Nanobody substitutions against an Hpt domain-containing protein

The target is an Hpt domain-containing protein from Succinimonas amylolytica.

Target sequence: MITVQKLNYFGADVSSGLRRCSGMADFYLEMVTKVLDDTPRFDELEQAVKEGRLHEAFEIAHSLKGVYANLSLEPVLAPISRITEMLRREEPGDYDTLIQEIREKHAELCALARED

Starting nanobody, numbered sequentially along the chain: QVQLVESGGGLVQAGGSLRLSCAASGRTFSLFLDGWFRQAPGKEREFVAAILGSSGSTYYADSVKGRFTISRDNAKNTVYLQMNSLKPEDTAVYYCAAITGFENVSLLGEGFAYWGQGTQVTVSS

Structure prediction before any mutation:
């Protein structure tokens, strides 16, 4: 299960996340627990990019950015923010590398949740 | 598109009880998080209580914990705040609010959350 200690180890800015949750750790941790199920959202992002649907991809990435920023999950938020900015500008670039970084950091969080 | 309407406010003596209701309309309304906030004269609006739609988990500000209970009736699309052991410090306008969508996770009341017009609660000593 996700704990404040595990989130600190992961590199989340827990103090900011708790502040947005009025200091209520149980609410914050439940919200973080919900994002553990985000793999389908990363699949949607990847598919939109692969099919050249860059505006749709931007909307997905921007929505993810809002979620992870509110929870201060910095290690996942960082690559999400980079891909969001690239998609906003429709820049050529290696979207696949950023999506893989998102998945890897998210998987690290999921692995911590499974630990005792 | 979502409308929230509070009811149940009024004047009550210290130690008394009131039950606030928040009826929601709008069939596309997200059930992500429903909450109560309050604002006393000359003070900033503050969080009171919230209920998470999917799990029914409840959250309370320290100032009301043990005295107030939030609940939800999904059949009536209504959220309640049972307020017991009321104190003069509980005097405020009470607002119900809803946080929709996962990207709107905040108990500070920021952003485009839907809000009711408020109901006055006055607790006399």
């Amino acid at each position: 299960m996700i704990t404040v200690q595990k989130l600190n180890y992961f590199g989340a800015d827990v103090s900011s996340g708790l502040r947005r949750c009025s200091g209520m750790a149980d609410f914050y941790l439940e919200m973080v627990t919900k994002v553990l199920d985000d793999t389908p959202r990363f699949d949607e992002l990847e598919q939109a990019v692969k099919e050249g649907r860059l505006h749709e991809a931007f909307e997905i990435a921007h929505s993810l950015k809002g979620v992870y920023a509110n929870l201060s999950l910095e290690p996942v938020l960082a690559p999400i923010s980079r891909i969001t900015e690239m998609l906003r500008r429709e820049e050529p670039g290696d979207y696949d590398t950023l999506i893989q970084e998102i998945r890897e950091k998210h998987a690290e969080l999921c692995a911590l949740a499974r630990e005792d | 598109q979502v409308q929230l309407v509070e009811s149940g406010g009024g004047l009550v003596q210290a130690g008394g009880s009131l039950r606030l209701s928040c009826a929601a309309s709008g069939r596309t309304f997200s059930l992500f998080l429903d909450g109560w906030f309050r604002q006393a004269p000359g003070k900033e609006r503050e969080f009171v209580a919230a209920i998470l739609g999917s799990s029914g988990s409840t959250y309370y500000a320290d100032s009301v914990k043990g005295r107030f209970t939030i609940s939800r009736d999904n059949a009536k699309n209504t959220v309640y705040l049972q307020m017991n052991s009321l104190k003069p410090e509980d005097t405020a306008v009470y607002y119900c609010a809803a946080i929709t969508g996962f990207e709107n996770v905040s108990l500070l009341g920021e952003g485009f959350a839907y809000w009711g017009q408020g109901t006055q609660v006055t607790v006399s000593s």

All structures and binding effects described here are computed predictions, not measurements.

1. Problem: What happens when the binder's leucine 52, in CDR2, is changed to tryptophan? Solution: Predicted affinity falls sharply. Leu52 rests against the target's helical residues Glu30, Met31 and Lys34, whereas the variant cannot be placed reliably. The bulky indole ring may not fit beside this helix.

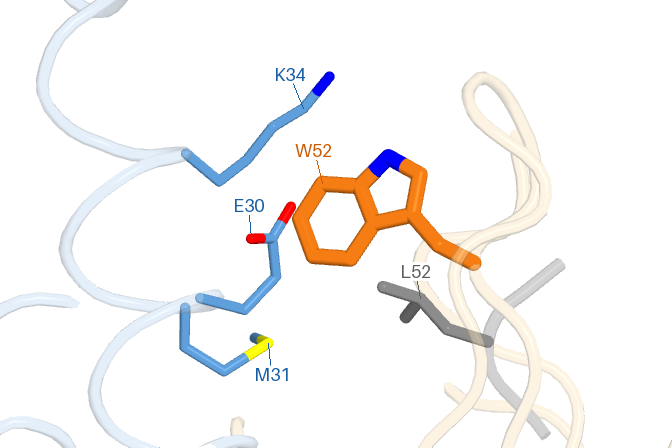
Leucine 52 to tryptophan, with the old side chain in gray, the new one in orange, and target Glu30, Met31 and Lys34 in blue. Dashes in these pictures mark polar contacts in a single prediction; the description keeps to bonds found in a majority of the models.

2. Problem: How does the starting design respond to changing tyrosine 59 to histidine, also in CDR2? Solution: The modelled interaction gets weaker. Tyr59 lies against target Met24, Asp26 and Phe27 and hydrogen-bonds to Glu30. Histidine's contacts are uncertain, but its smaller ring probably covers this patch less well.

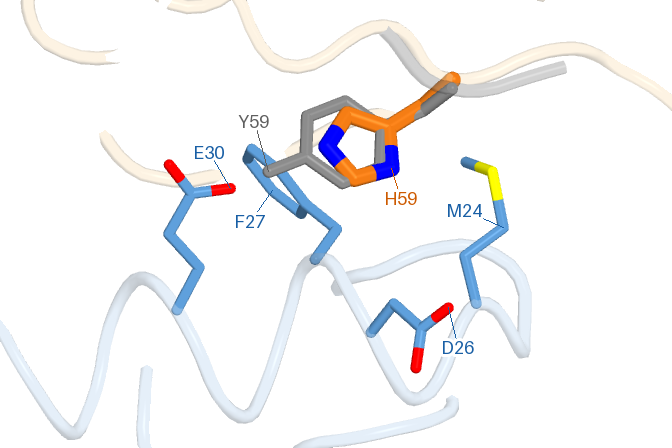
Tyrosine 59 to histidine, beside target Met24, Asp26, Phe27 and Glu30.

3. Problem: In CDR3, what is the effect of leucine 107 to glutamate? Solution: It brings a large predicted loss. Leu107 nestles against target Cys21, Met24 and Phe27, while its backbone hydrogen-bonds to target Ser22 and the backbone of Arg20. No dependable binding arrangement emerges with glutamate, plausibly because burying a charge in this nonpolar patch is costly.

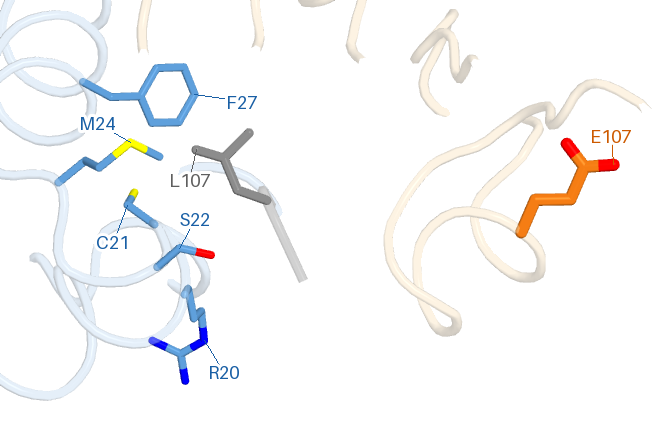
Leucine 107 to glutamate, overlaid on the earlier design's pose, with target Arg20, Cys21, Ser22, Met24 and Phe27.

4. Problem: What follows from changing valine 105 to leucine in the same loop? Solution: The variant is less likely to bind, by the model. Val105 contacts target Phe27 and Met31, and its backbone hydrogen-bonds to Asn70. The variant's placement is unclear. Leucine is also hydrophobic, so its extra length or different branching may be responsible.

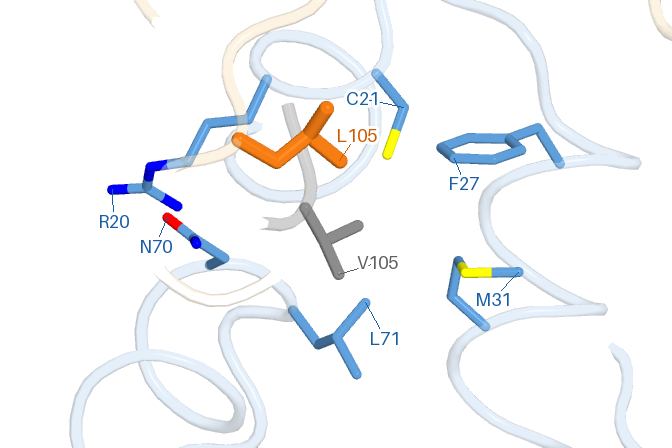
Valine 105 to leucine, among target residues including Phe27, Met31, Asn70 and Leu71.

5. Problem: How does the binder fare with leucine 107 to phenylalanine? Solution: This substitution is predicted to diminish binding. Leucine's fit against target Cys21, Met24 and Phe27 gives way to an uncertain complex. Phenylalanine keeps the nonpolar character, but a rigid, flat ring may match the surface less closely.

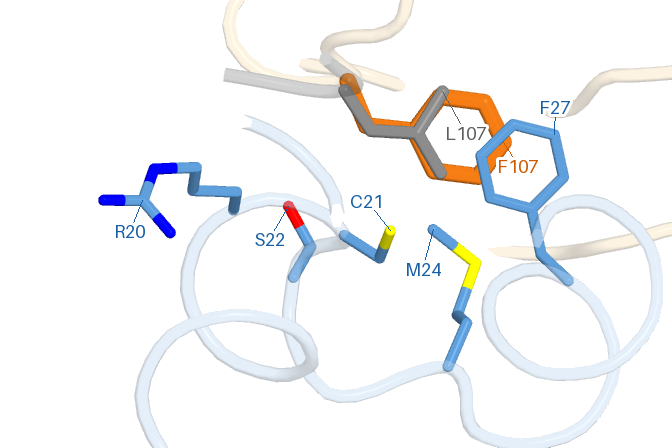
Leucine 107 to phenylalanine, near target Arg20, Cys21, Ser22, Met24 and Phe27.

6. Problem: What does leucine 107 to valine do at that binder position? Solution: The modelled interaction gets much weaker, leaving no trustworthy picture of the new contacts. Valine may be too short to fill leucine's place against target Cys21, Met24 and Phe27. Together with phenylalanine, it suggests that shape matters here as well as hydrophobicity.

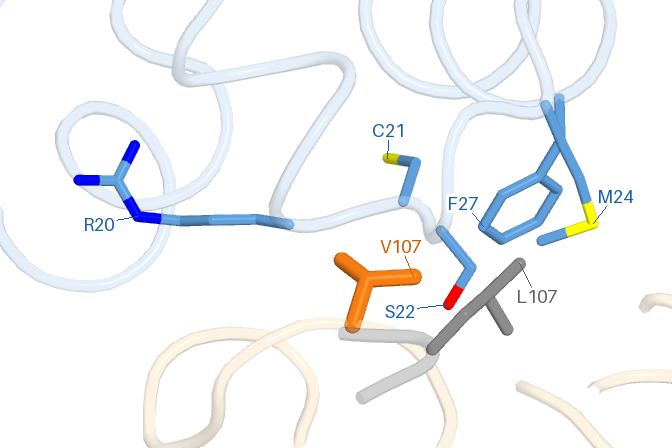
Leucine 107 to valine, near target Arg20, Cys21, Ser22, Met24 and Phe27.

7. Problem: What results from combining phenylalanine 29 to aspartate in CDR1 with asparagine 104 to histidine and glycine 111 to serine in CDR3? Solution: Predicted affinity rises greatly, and all three are carried forward in the best design so far. Binder positions 29 and 111 have no consistent target contact before or after, and either residue at 104 only grazes target Asn70. Elsewhere, binder Val105 gains contact with target Leu71, while binder Phe47 and Tyr59 lose theirs with target Met24. These shifts do not readily explain so large a gain. Altered loop shape is possible, but no single substitution can be credited.

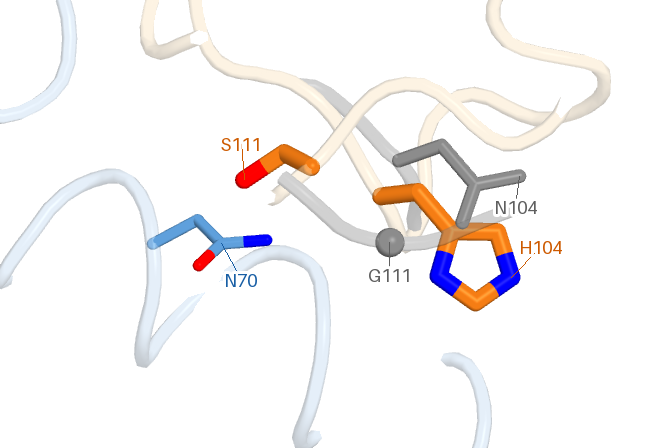
Asparagine 104 to histidine and glycine 111 to serine, shown with target Asn70.

8. Problem: Building on that design, what does serine 55 to glycine do in CDR2? Solution: It is predicted to boost binding and joins the best design so far. Ser55 hydrogen-bonds to target Glu30, whereas Gly55 makes no lasting target contact. Meanwhile, the binder's framework residue Phe47 again meets target Met24. The hydrogen bond appears dispensable, and glycine's backbone freedom may let the loop settle more comfortably.

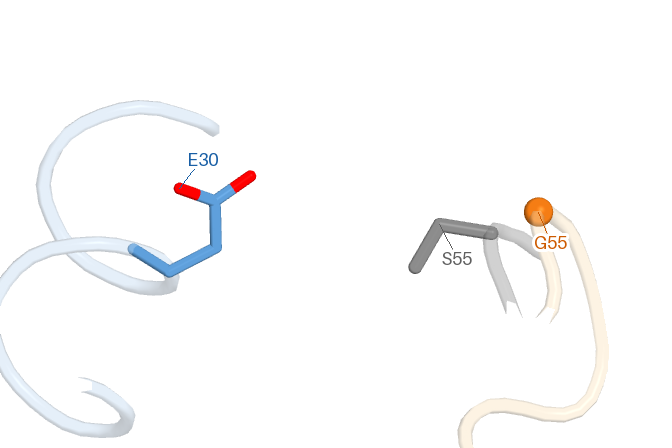
Serine 55 to glycine, shown with target Glu30.

9. Problem: How do leucine 52 to valine, tyrosine 59 to glutamine and leucine 107 to asparagine together affect the binder? Solution: They produce a large predicted loss against the best design so far. Beforehand, Leu52 meets target Met31, Tyr59 meets target Asp26, Phe27 and Glu30, and Leu107 covers target Cys21, Met24 and Phe27. The variant has no well-defined position on the target. Reduced nonpolar packing is a likely cause, though each substitution's share is unknown.

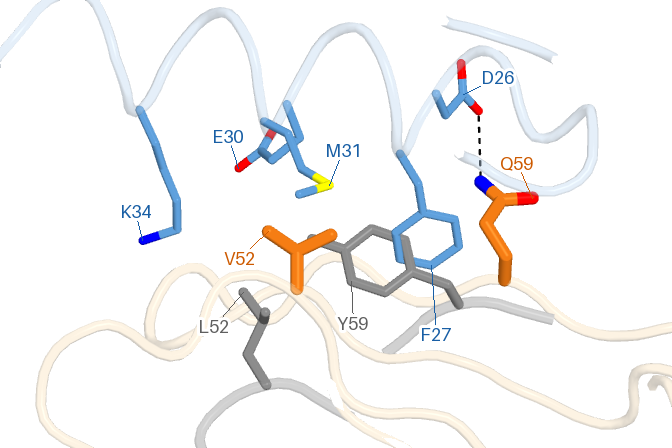
Tyrosine 59 to glutamine and leucine 52 to valine, with target Asp26, Phe27, Glu30, Met31 and Lys34.

10. Problem: What comes of changing serine 106 to asparagine in CDR3? Solution: Predicted affinity falls steeply. Ser106 hydrogen-bonds to the backbone of target Arg20, while Asn106 simply leans on that residue. Binder Phe32, Glu103 and Val105 also lose contact with target Met31, Ser63 and Leu71, respectively. The larger side chain may push the binder out of its close fit.

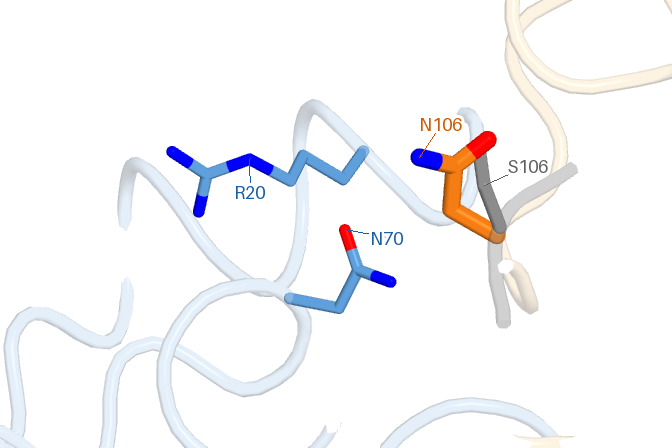
Serine 106 to asparagine, with target Arg20 and Asn70.

11. Problem: How does a variant with tyrosine 59 to serine compare with the best design so far? Solution: By the model, it is far less likely to bind. Tyr59 spans target Asp26, Phe27 and Glu30, and with serine the complex is not reliably predicted. Serine keeps a hydroxyl but lacks the ring, suggesting that reach and a broad packing surface matter.

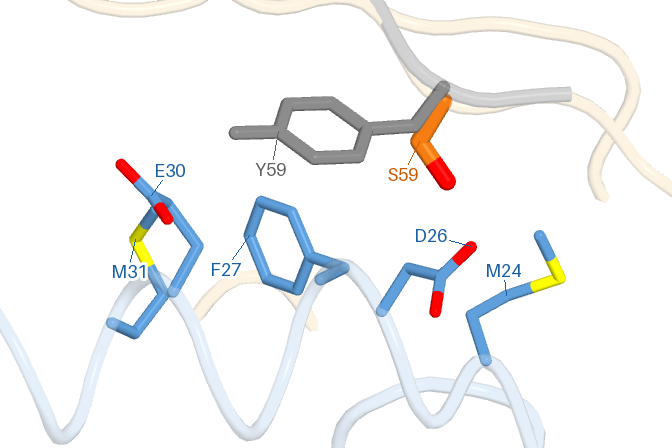
Tyrosine 59 to serine, overlaid on the earlier design's pose, with target Met24, Asp26, Phe27, Glu30 and Met31.

12. Problem: What is the effect of leucine 108 to proline in CDR3? Solution: The modelled interaction becomes far weaker. Leu108 lies along target Arg20, but proline's contacts cannot be established. Proline restricts the backbone, so it may both remove that packing and disturb the backbone hydrogen bonds of the binder's neighboring Leu107.

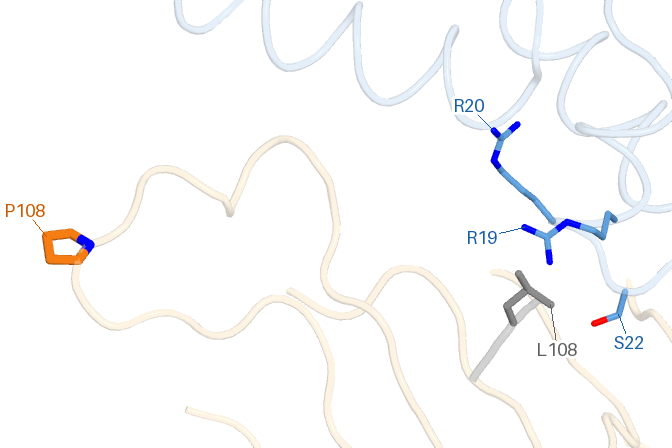
Leucine 108 to proline, overlaid on the earlier design's pose, with target Arg19, Arg20 and Ser22.

13. Problem: In CDR2, what happens with leucine 52 to isoleucine? Solution: The substitution is predicted to diminish binding greatly. Leu52 sits against target Met31, whereas Ile52 only brushes Met31 and Phe27. The two side chains are isomers, so moving the branch closer to the backbone probably spoils the fit against the helix.

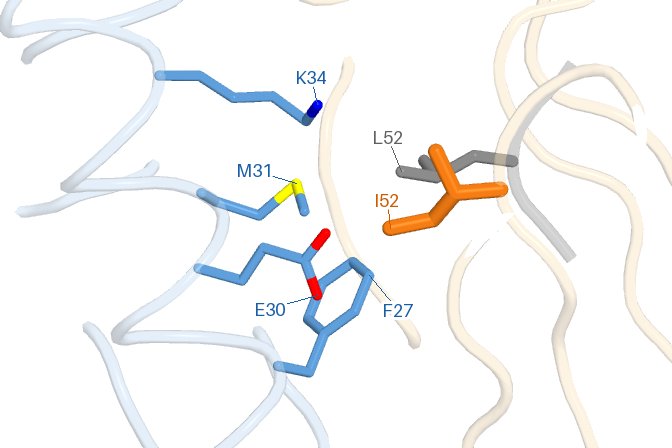
Leucine 52 to isoleucine, beside target Phe27, Glu30, Met31 and Lys34.

14. Problem: In CDR3, what happens with serine 106 to glycine? Solution: The modelled interaction gets stronger, making this the best design so far. Serine's hydrogen bond to the backbone of target Arg20 disappears, and Gly106 only skims target Arg20 and Phe27. Binder Val105 also loses its backbone hydrogen bond to target Asn70, so the contacts do not explain the gain. Given the result with asparagine, this position may favor a small, flexible residue.

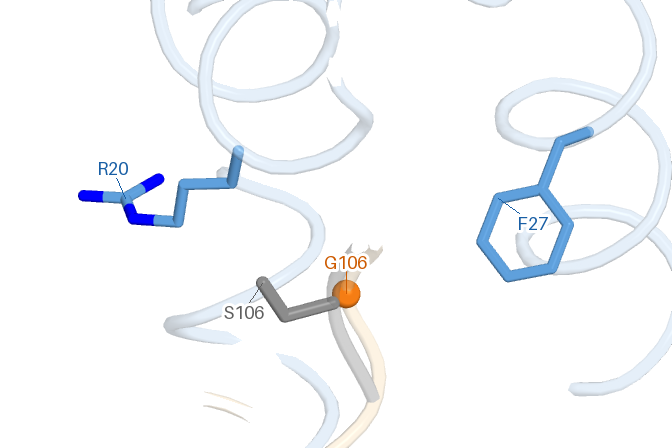
Serine 106 to glycine, with target Arg20 and Phe27.

15. Problem: How does that design respond to tyrosine 59 to arginine, histidine 104 to phenylalanine and leucine 107 to valine together? Solution: A large predicted loss follows. Previously, Tyr59 contacts target Asp26 and Phe27, His104 lightly touches target Asn70, and Leu107 rests on target Cys21, Met24 and Phe27. How the variant would sit is unresolved. Valine at 107 is unfavorable alone in the starting design and probably contributes, but the effects cannot be separated here.

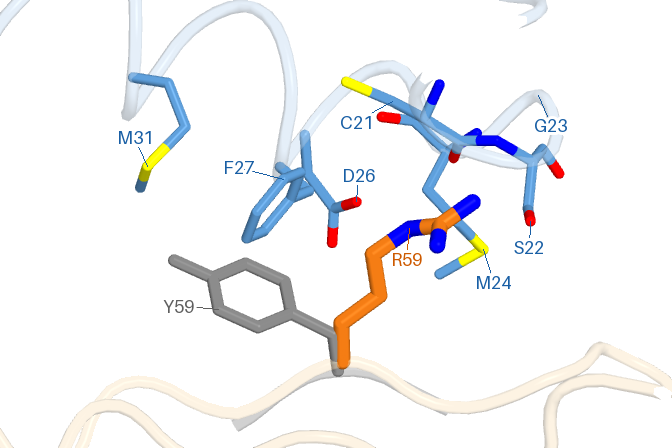
Tyrosine 59 to arginine, overlaid on the earlier design's pose, with target residues including Met24, Asp26, Phe27 and Met31.

16. Problem: What does glutamate 103 to valine do in CDR3? Solution: Predicted affinity falls far below that of the best design so far. Glu103 contacts target Ser63 and makes a backbone hydrogen bond to Asn70, while Val103 instead meets target Gly66 and Val67. Binder Phe32 gains contact with target Lys34, and binder Val105 recovers its backbone bond to target Asn70 but leaves Leu71. This mixed exchange does not clearly explain the loss, although valine's branching may shift the loop unfavorably.

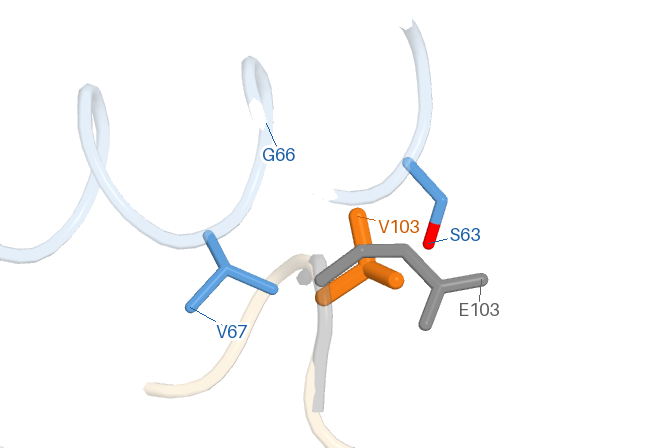
Glutamate 103 to valine, beside target Ser63, Gly66 and Val67.

The best design overall is variant 14, a large predicted gain over the start, with a confidently modelled interface. It carries phenylalanine 29 to aspartate, serine 55 to glycine, asparagine 104 to histidine, serine 106 to glycine and glycine 111 to serine.

Final sequence: QVQLVESGGGLVQAGGSLRLSCAASGRTDSLFLDGWFRQAPGKEREFVAAILGSGGSTYYADSVKGRFTISRDNAKNTVYLQMNSLKPEDTAVYYCAAITGFEHVGLLGESFAYWGQGTQVTVSS

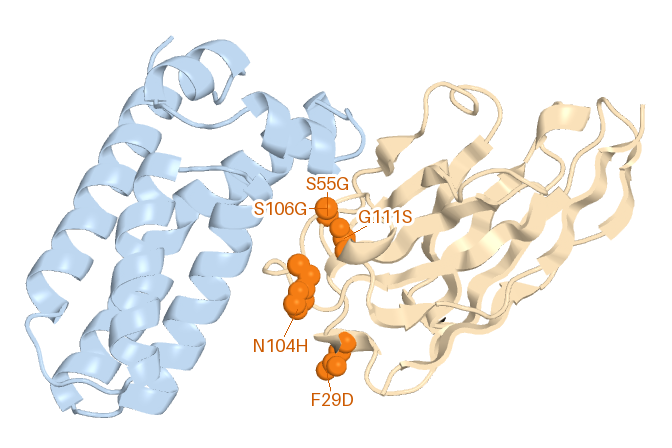
The whole final complex, with the target in pale blue, the binder in pale orange and side chains that differ from the start as orange spheres.

The predictions favor a binder that covers the target's helical surface around Phe27 and Met31 with closely fitting nonpolar side chains. Binder Phe32, Leu33, Leu52, Tyr59, Phe102 and Val105 provide that cover, with Phe102 also reaching target Lys34, Val35 and Val67. Among the residues tried, leucine is preferred at 52, tyrosine at 59 and valine at 105, while positions 32, 33 and 102 are untested. The predictions also favor keeping binder Leu107 against target Cys21, Met24 and Phe27, with its backbone bonded to Arg20 and Ser22. Binder Leu108 beside target Arg20 and binder Glu103 beside target Ser63 and Asn70 complete the interface.

Predicted gains come from the binder's periphery: glycine at 55 and 106, even at the cost of hydrogen bonds, and Asp29, His104 and Ser111 as a group. The model disfavors charge at 107, a smaller side chain at 59, asparagine at 106, proline at 108, valine at 103, and even the conservative hydrophobic substitutions tried at 52, 105 and 107.